# Nanobody variants against a Strongyloidea C2 domain-containing protein

Target, a C2 domain-containing protein from Strongyloidea: MSHTIEISIAISDLAGVEHLARVNCVLWQNDTESEKNWRHLGTTNAAVVINRSVDFEDKISFKYVFEKAQLIKIDICRLHDGETASGSDDVVGSCIFKVDELIGSFGLQLRRSLL

Starting nanobody (numbered sequentially along the chain): QVQLQESGGGLVAAGGSLRLSCAASGNVFSIRAIGWYRQAPGKERELVASIIGSRIRIYADSVKGRFTISRDNAKNTVYLAMASLKPEDTAVYYCAATLRGPPPESSFTAEGVNYWGQGTQVTVSS

A model of the two together, with the target as the first chain:
């Protein structure tokens, strides 16, 4: 049995970027617990940071397999003048979570400290 | 105490569309997830789609791209928009709610459901 998960991303209390900075998220998937191999999963639209917060319009989909360790990494990337979207250039924060944690979390929100 | 009321089922030709609605009432603030399961004759109930909070949607792969789940928080109503219907989609469709609390391992299976609606028949003719 396999299912598809579709998520949307919002960030609050984002530190280390100026008012009205443009950011996007780059998502990576790792289906192997013993290796640090990250495969590009998707990249969100660029959005403007207001009140240290941003809500992205793009939704990201990925396969979910019961009882398999699946990790997602989200990199928050700051975009500079003339940039549209990038894969990993100016990362201002990052988090990693297990897909099982996302689905099982109370309140259905993940709160992660960014580096 | 949560009550779930489905509507919108019926008979439709293959390739057609339907929209199911599930209105939730009672202690709706206790709800973690609302979704749809279906049961064809002689089969077990299977997850079709669920919306968990406001940002997580899960779909059975057999319906991804054809079905869309959405929620209207002001009306406490969850919708299943069903397009490109196939005879294989024929089943009784049940609205299902899962409560807030320690997450059970089987929140996707029928065993993790706390409340069921009464079901609405969807029949897709060939």
């Amino acid at each position: 049995m396999s299912h598809t998960i579709e998520i949307s991303i919002a960030i609050s209390d984002l530190a280390g970027v100026e008012h009205l900075a443009r950011v996007n998220c780059v998502l990576w998937q790792n289906d192997t617990e013993s290796e640090k191999n990250w495969r590009h999963l998707g990249t969100t639209n660029a959005a403007v940071v207001i009140n240290r917060s941003v809500d992205f319009e793009d939704k990201i989909s990925f396969k979910y397999v019961f009882e398999k360790a699946q990790l997602i990494k989200i990199d928050i990337c700051r975009l500079h003048d003339g940039e549209t979207a990038s894969g990993s250039d100016d990362v201002v924060g990052s988090c990693i979570f297990k897909v099982d944690e996302l689905i099982g979390s109370f309140g259905l929100q993940l709160r992660r400290s960014l580096l | 105490q949560v009550q779930l009321q489905e509507s919108g089922g019926g008979l439709v030709a293959a390739g057609g569309s339907l929209r199911l609605s599930c209105a939730a009432s009672g202690n709706v603030f206790s709800i973690r997830a609302i979704g749809w399961y279906r049961q064809a004759p002689g089969k077990e109930r299977e997850l079709v789609a669920s919306i968990i909070g406001s940002r997580i949607r899960i779909y059975a792969d057999s319906v991804k791209g054809r079905f869309t789940i959405s929620r209207d928080n002001a009306k406490n109503t969850v919708y299943l928009a069903m397009a490109s219907l196939k005879p294989e989609d024929t089943a009784v469709y049940y609205c299902a709610a899962t409560l807030r609390g320690p997450p059970p391992e089987s929140s996707f299976t029928a065993e993790g459901v706390n409340y069921w609606g009464q079901g609405t028949q969807v029949t897709v003719s060939s």

All structures and outcomes described here were computed, and no affinity was measured.

## CDR2 and the target helix

Variant 1 combined I56V in CDR2 with F108W in CDR3. I56 had rested against target L102, and F108 against target Y64, F66 and I103. Relative to the starting design, the pair was predicted to weaken binding greatly, and no reliable pose emerged. Valine may have underfilled one hydrophobic site, or tryptophan crowded the other.

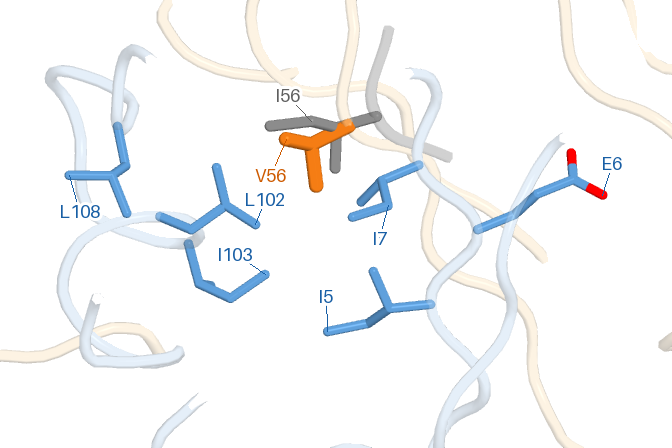
I56V near target I5, I7, L102 and I103, with the old side chain gray, the new one orange and target residues blue. Here and below, any dashes link polar atoms that lie close in one sampled model; a bond that most other predictions lack is treated as absent in the text.

Variant 2 introduced I52M and R57K into CDR2. I52 had contacted target I103, while R57 formed a backbone hydrogen bond with target E6 and lay near the like charge of target K59. This was a much poorer predicted binder, with no dependable placement. Lysine kept the positive charge and flexible methionine may have fitted less snugly, but neither effect was isolated.

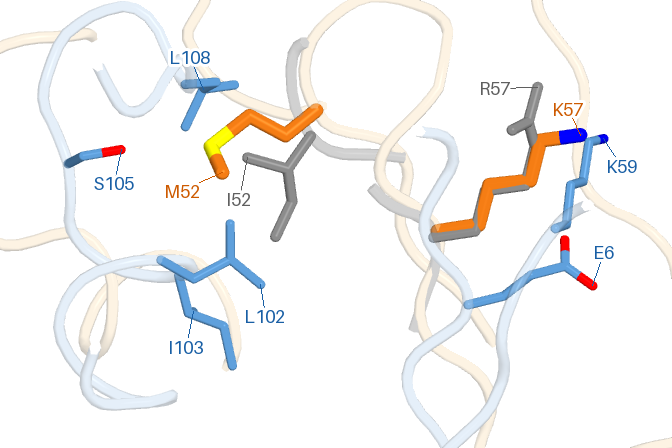
R57K and I52M overlaid on the earlier pose, with target E6, K59, L102 and I103.

## CDR3 and neighbouring loops

Variant 3 carried T98I and E105G, at CDR3 positions that had no persistent target contact. The mutations were predicted to strengthen binding, and this variant became the current lead. I98 still made no steady contact, G105 grazed target D100, and binder T109 gained packing against target F66. Removing a negative charge near D100 may have relieved repulsion, although I98 could also have contributed.

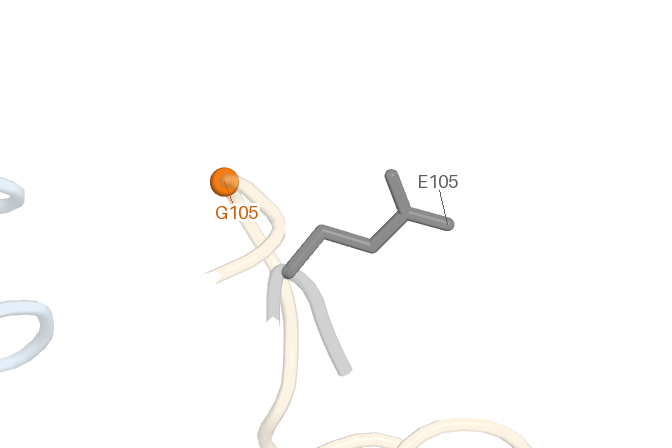
E105G, with no target residue close enough to be drawn.

Variant 4 placed I56R and I58L in CDR2. In the current lead, I56 lay against target I7 and L102, and I58 against target H3. Binding was predicted to weaken sharply, and the complex could not be modelled with confidence. A charged arginine probably suited the nonpolar site poorly, though the altered branching at binder position 58 may also have mattered.

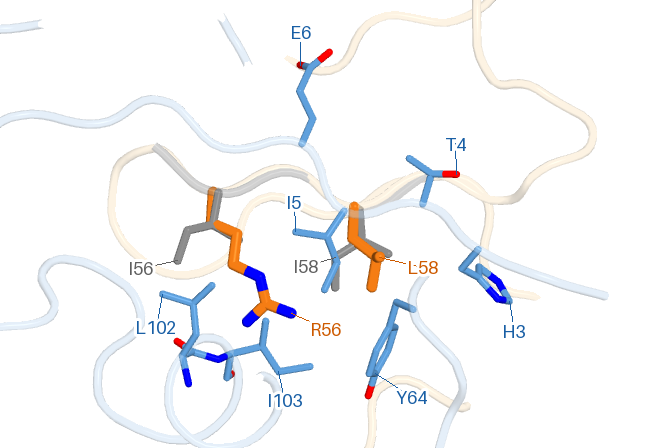
I56R and I58L overlaid on the earlier pose, with target H3, I5, L102 and I103.

Variant 5 paired F29S in CDR1 with S107L in CDR3, where neither original residue had steadily touched the target. It was a better predicted binder and became the current lead. L107 packed against target I103, while S29 made no lasting contact. Binder F108 gained contacts with target H3 and Y64, but both F108 and T109 left target F66, and binder R32 lost its hydrogen bond to the target I103 backbone. Leucine plausibly added hydrophobic coverage, but its share could not be separated from that of F29S.

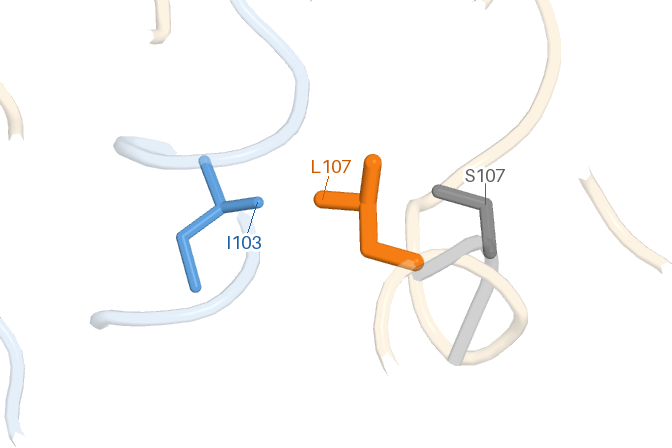
S107L beside target I103, with the old binder overlaid on the new pose.

Variant 6 changed CDR3 by P102S alone, replacing a proline with no stable target contact. This mutation was predicted to strengthen binding and was carried forward in the current lead. S102 made no steady contact either, but binder R32 regained its hydrogen bond to the target I103 backbone. Binder E46, I58 and L107 lost their packing against target M1, H3 and I103, respectively. The benefit was probably indirect, perhaps from a less constrained loop.

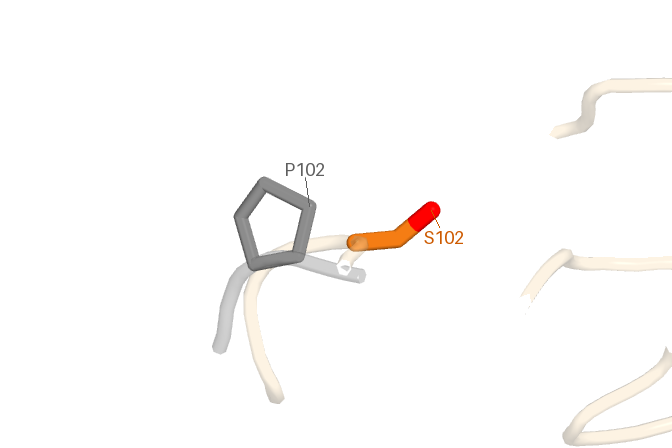
P102S, with no target residue near enough to appear.

## The CDR2 strand pairing

Variant 7 contained R55P. Binder R55 had formed a backbone hydrogen bond and a further hydrogen bond with target S8, plus a salt bridge with target D55. The result was a far poorer predicted binder without a credible pose. Proline lacks both the charge and the backbone NH of arginine, so it probably removed the salt bridge and disturbed the strand pairing.

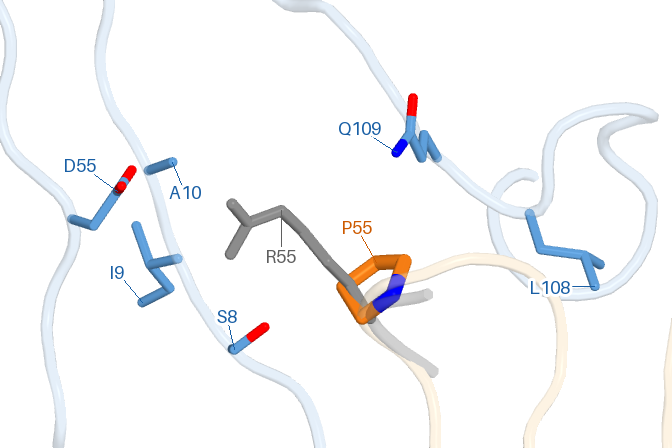
R55P near target S8, I9, A10 and D55.

In variant 8, R57H replaced the CDR2 arginine that paired through its backbone with target E6 and sat close to target K59. The mutation was predicted to weaken binding. H57 kept the backbone bond and added another hydrogen bond to E6, the like-charge pairing disappeared, and binder R32 gained contact with target F106. These apparently favorable changes did not explain the outcome. Arginine's long, charged side chain may have complemented acidic E6 better.

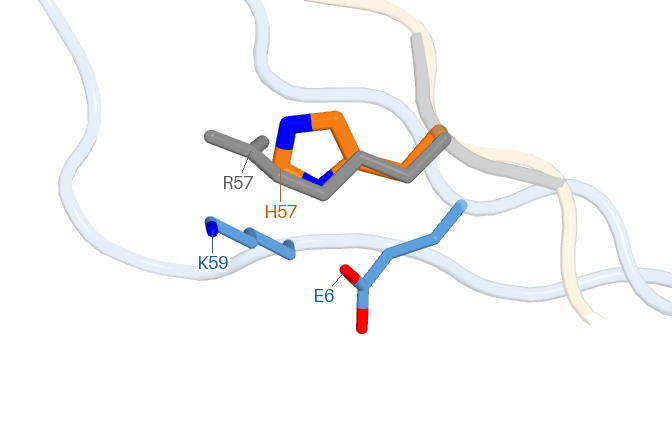
R57H beside target E6 and K59.

Variant 9 brought together I58T and Y59W. Binder I58 had only brushed target H3, T4, I5 and I103, while Y59 shared a backbone hydrogen bond with target T4. Together they were predicted to weaken binding severely, leaving the pose unresolved. Threonine's polarity or tryptophan's bulk could have unsettled this end of the strand pairing.

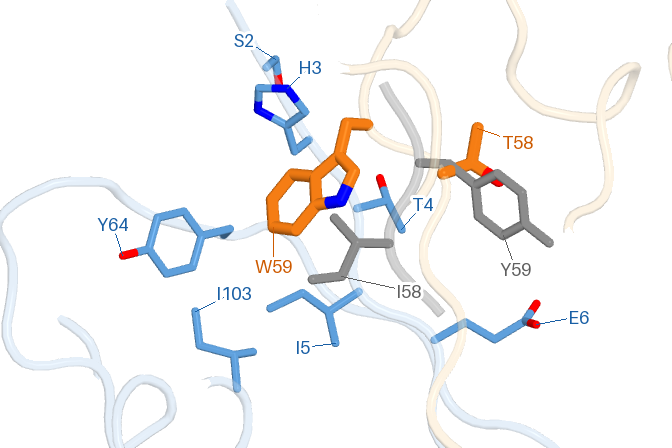
Y59W and I58T overlaid on the earlier pose, with target H3, T4, I5 and I103.

## Hydrophobic contacts and the adjoining strand

Variant 10 combined I52V in CDR2 with R100I in CDR3, whose original residues had contacted target I103 and F106, respectively. It was a poorer predicted binder than the current lead. V52 touched F106 instead of I103, and I100 had no steady partner. Binder R32 lost its hydrogen bond to target I103 and its contact with target G104, while binder R55 gained packing on target S8 and A10, and I58 on target H3. The two shorter side chains may have loosened the hold on the target helix and following loop.

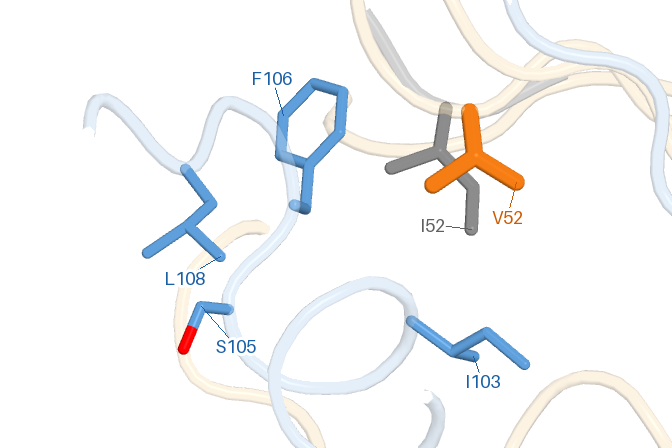
I52V near target I103, S105, F106 and L108.

Variant 11 carried R55S and F108L. Binder R55 had bonded to target S8 and D55, and F108 had nestled against target H3, Y64 and I103. Binding was predicted to weaken greatly, and no trustworthy pose was obtained. Serine could not form the salt bridge and leucine offered no aromatic face, so either loss might have been responsible.

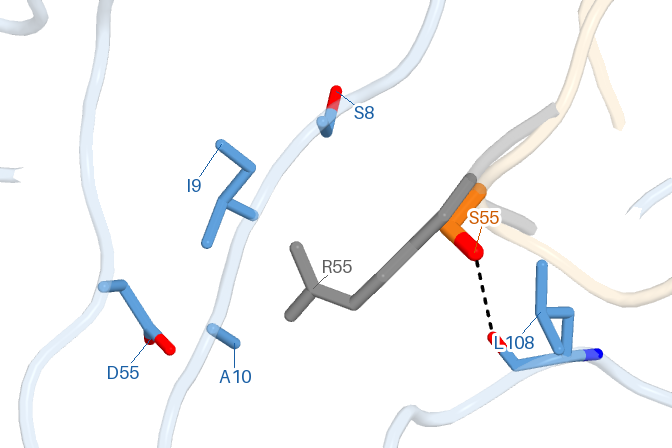
R55S near target S8, A10 and D55.

Variant 12 made the single mutation I56L at the CDR2 residue lying against target L102. This produced a much poorer predicted binder. L56 nevertheless touched target I5, I7, L102 and I103. Binder I58, Y59 and L107 gained contacts with target H3, E6 and I103, respectively, whereas binder I52 lost I103 and binder P104 lost target D100 and I103. Leucine may have displaced neighbouring packing. Alongside the valine and arginine variants, this suggested a need for isoleucine's particular size and strand-favoring β-branched shape.

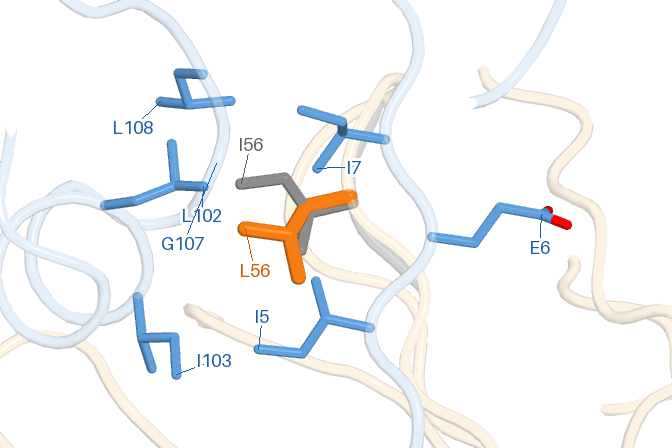
I56L among target I5, I7, L102 and I103.

## Edges of the interface

Variant 13 introduced R55V, replacing the binder arginine that hydrogen-bonded to target S8 and formed the salt bridge with target D55. It was predicted to weaken binding substantially. V55 preserved the backbone bond to S8 but lost both other interactions. Backbone pairing alone therefore seemed insufficient, consistent with the proline and serine variants, which also lacked the long cationic side chain.

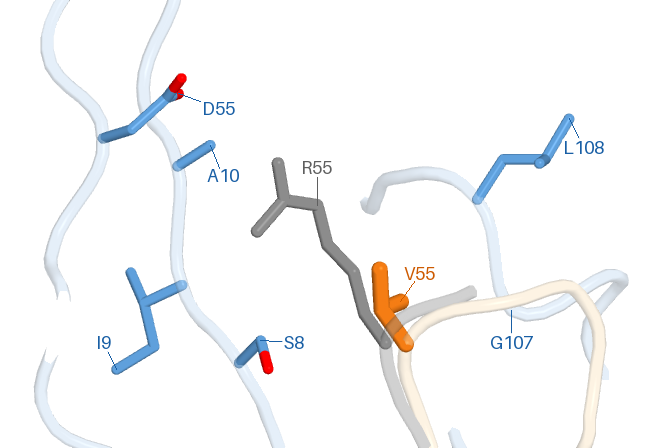
R55V near target S8, A10 and D55.

Variant 14 paired S54E in CDR2 with L107A in CDR3, neither position having a persistent target contact in the current lead. A poorer predicted binder resulted. Neither new residue engaged the target steadily, although binder R32 and I58 gained packing against target F106 and H3, respectively. The contacts gave no clear explanation. Glutamate might have competed for binder R55, or alanine might have given the loop less support.

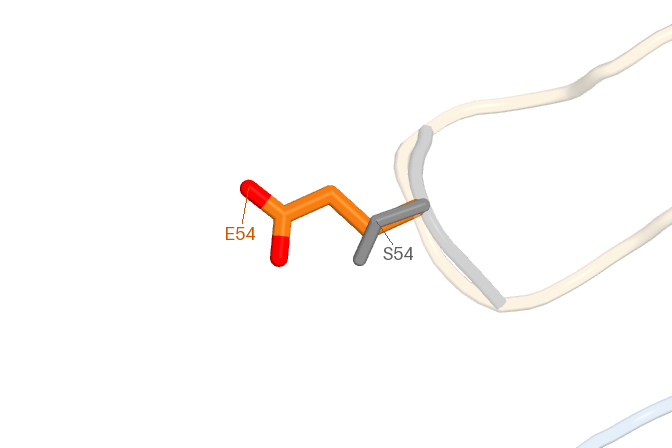
S54E, with no target residue within drawing range.

Variant 15 combined Y59Q and R100M. Binder Y59 had paired through its backbone with target T4, and binder R100 had lain against target F106. These mutations were predicted to weaken binding sharply, with no convincing pose. Loss of tyrosine's support for the strand, or of a possible cation–π interaction between arginine and F106, could have contributed.

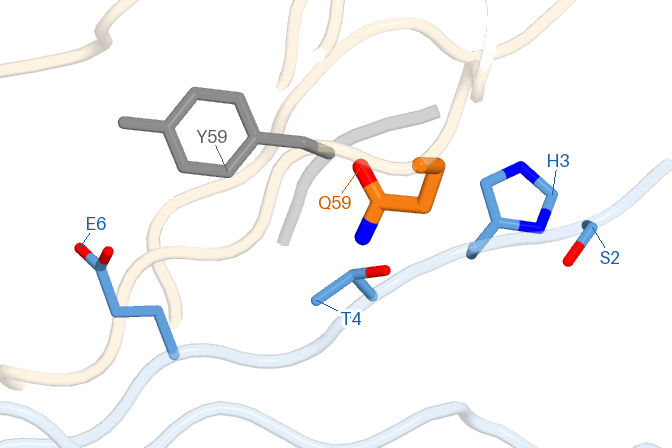
Y59Q overlaid on the earlier pose, with target S2, H3, T4 and E6.

## The resulting interface

Variant 6 was the best design overall, carrying F29S, T98I, P102S, E105G and S107L. It was a far better predicted binder than the starting nanobody, although its modelled interface was only moderately confident.

Final sequence: QVQLQESGGGLVAAGGSLRLSCAASGNVSSIRAIGWYRQAPGKERELVASIIGSRIRIYADSVKGRFTISRDNAKNTVYLAMASLKPEDTAVYYCAAILRGSPPGSLFTAEGVNYWGQGTQVTVSS

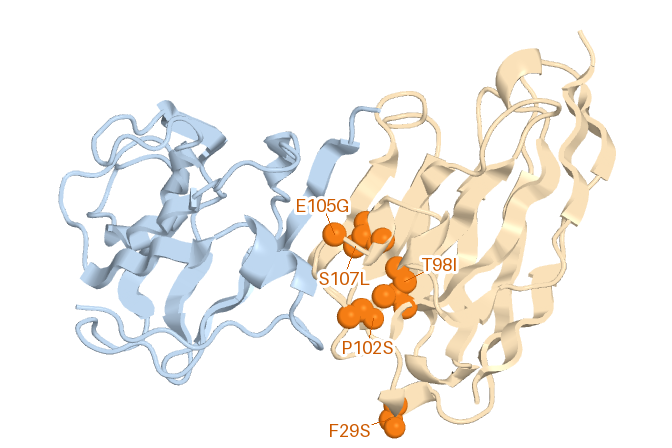
The final complex, with the target pale blue, the binder pale orange and side chains differing from the start as orange spheres.

The predictions favored an intact strand pairing, with binder R55, R57, Y59 and D61 bonded to the backbone of target S8, E6, T4 and S2. Position 55 called for a long cationic side chain reaching target D55, and arginine outperformed histidine at 57 despite nearby target K59. Framework D61 and K64 added salt bridges to target K63 and E6, though neither was varied.

Beside the strand, the models favored isoleucine at binder position 56 against target L102. They also retained binder I52 against target I103, aromatic F108 against target H3, Y64 and I103, and R100 against target F106, although these were changed only in pairs. Binder R32 and P104 completed the hold on the helix.

Predicted gains came from positions that initially had no steady target contact, mainly in CDR3, with serine at 102 the only gain isolated. The predictions argued against shortening or neutralizing binder R55, reshaping I56 even conservatively, or assuming that added contacts meant a better design.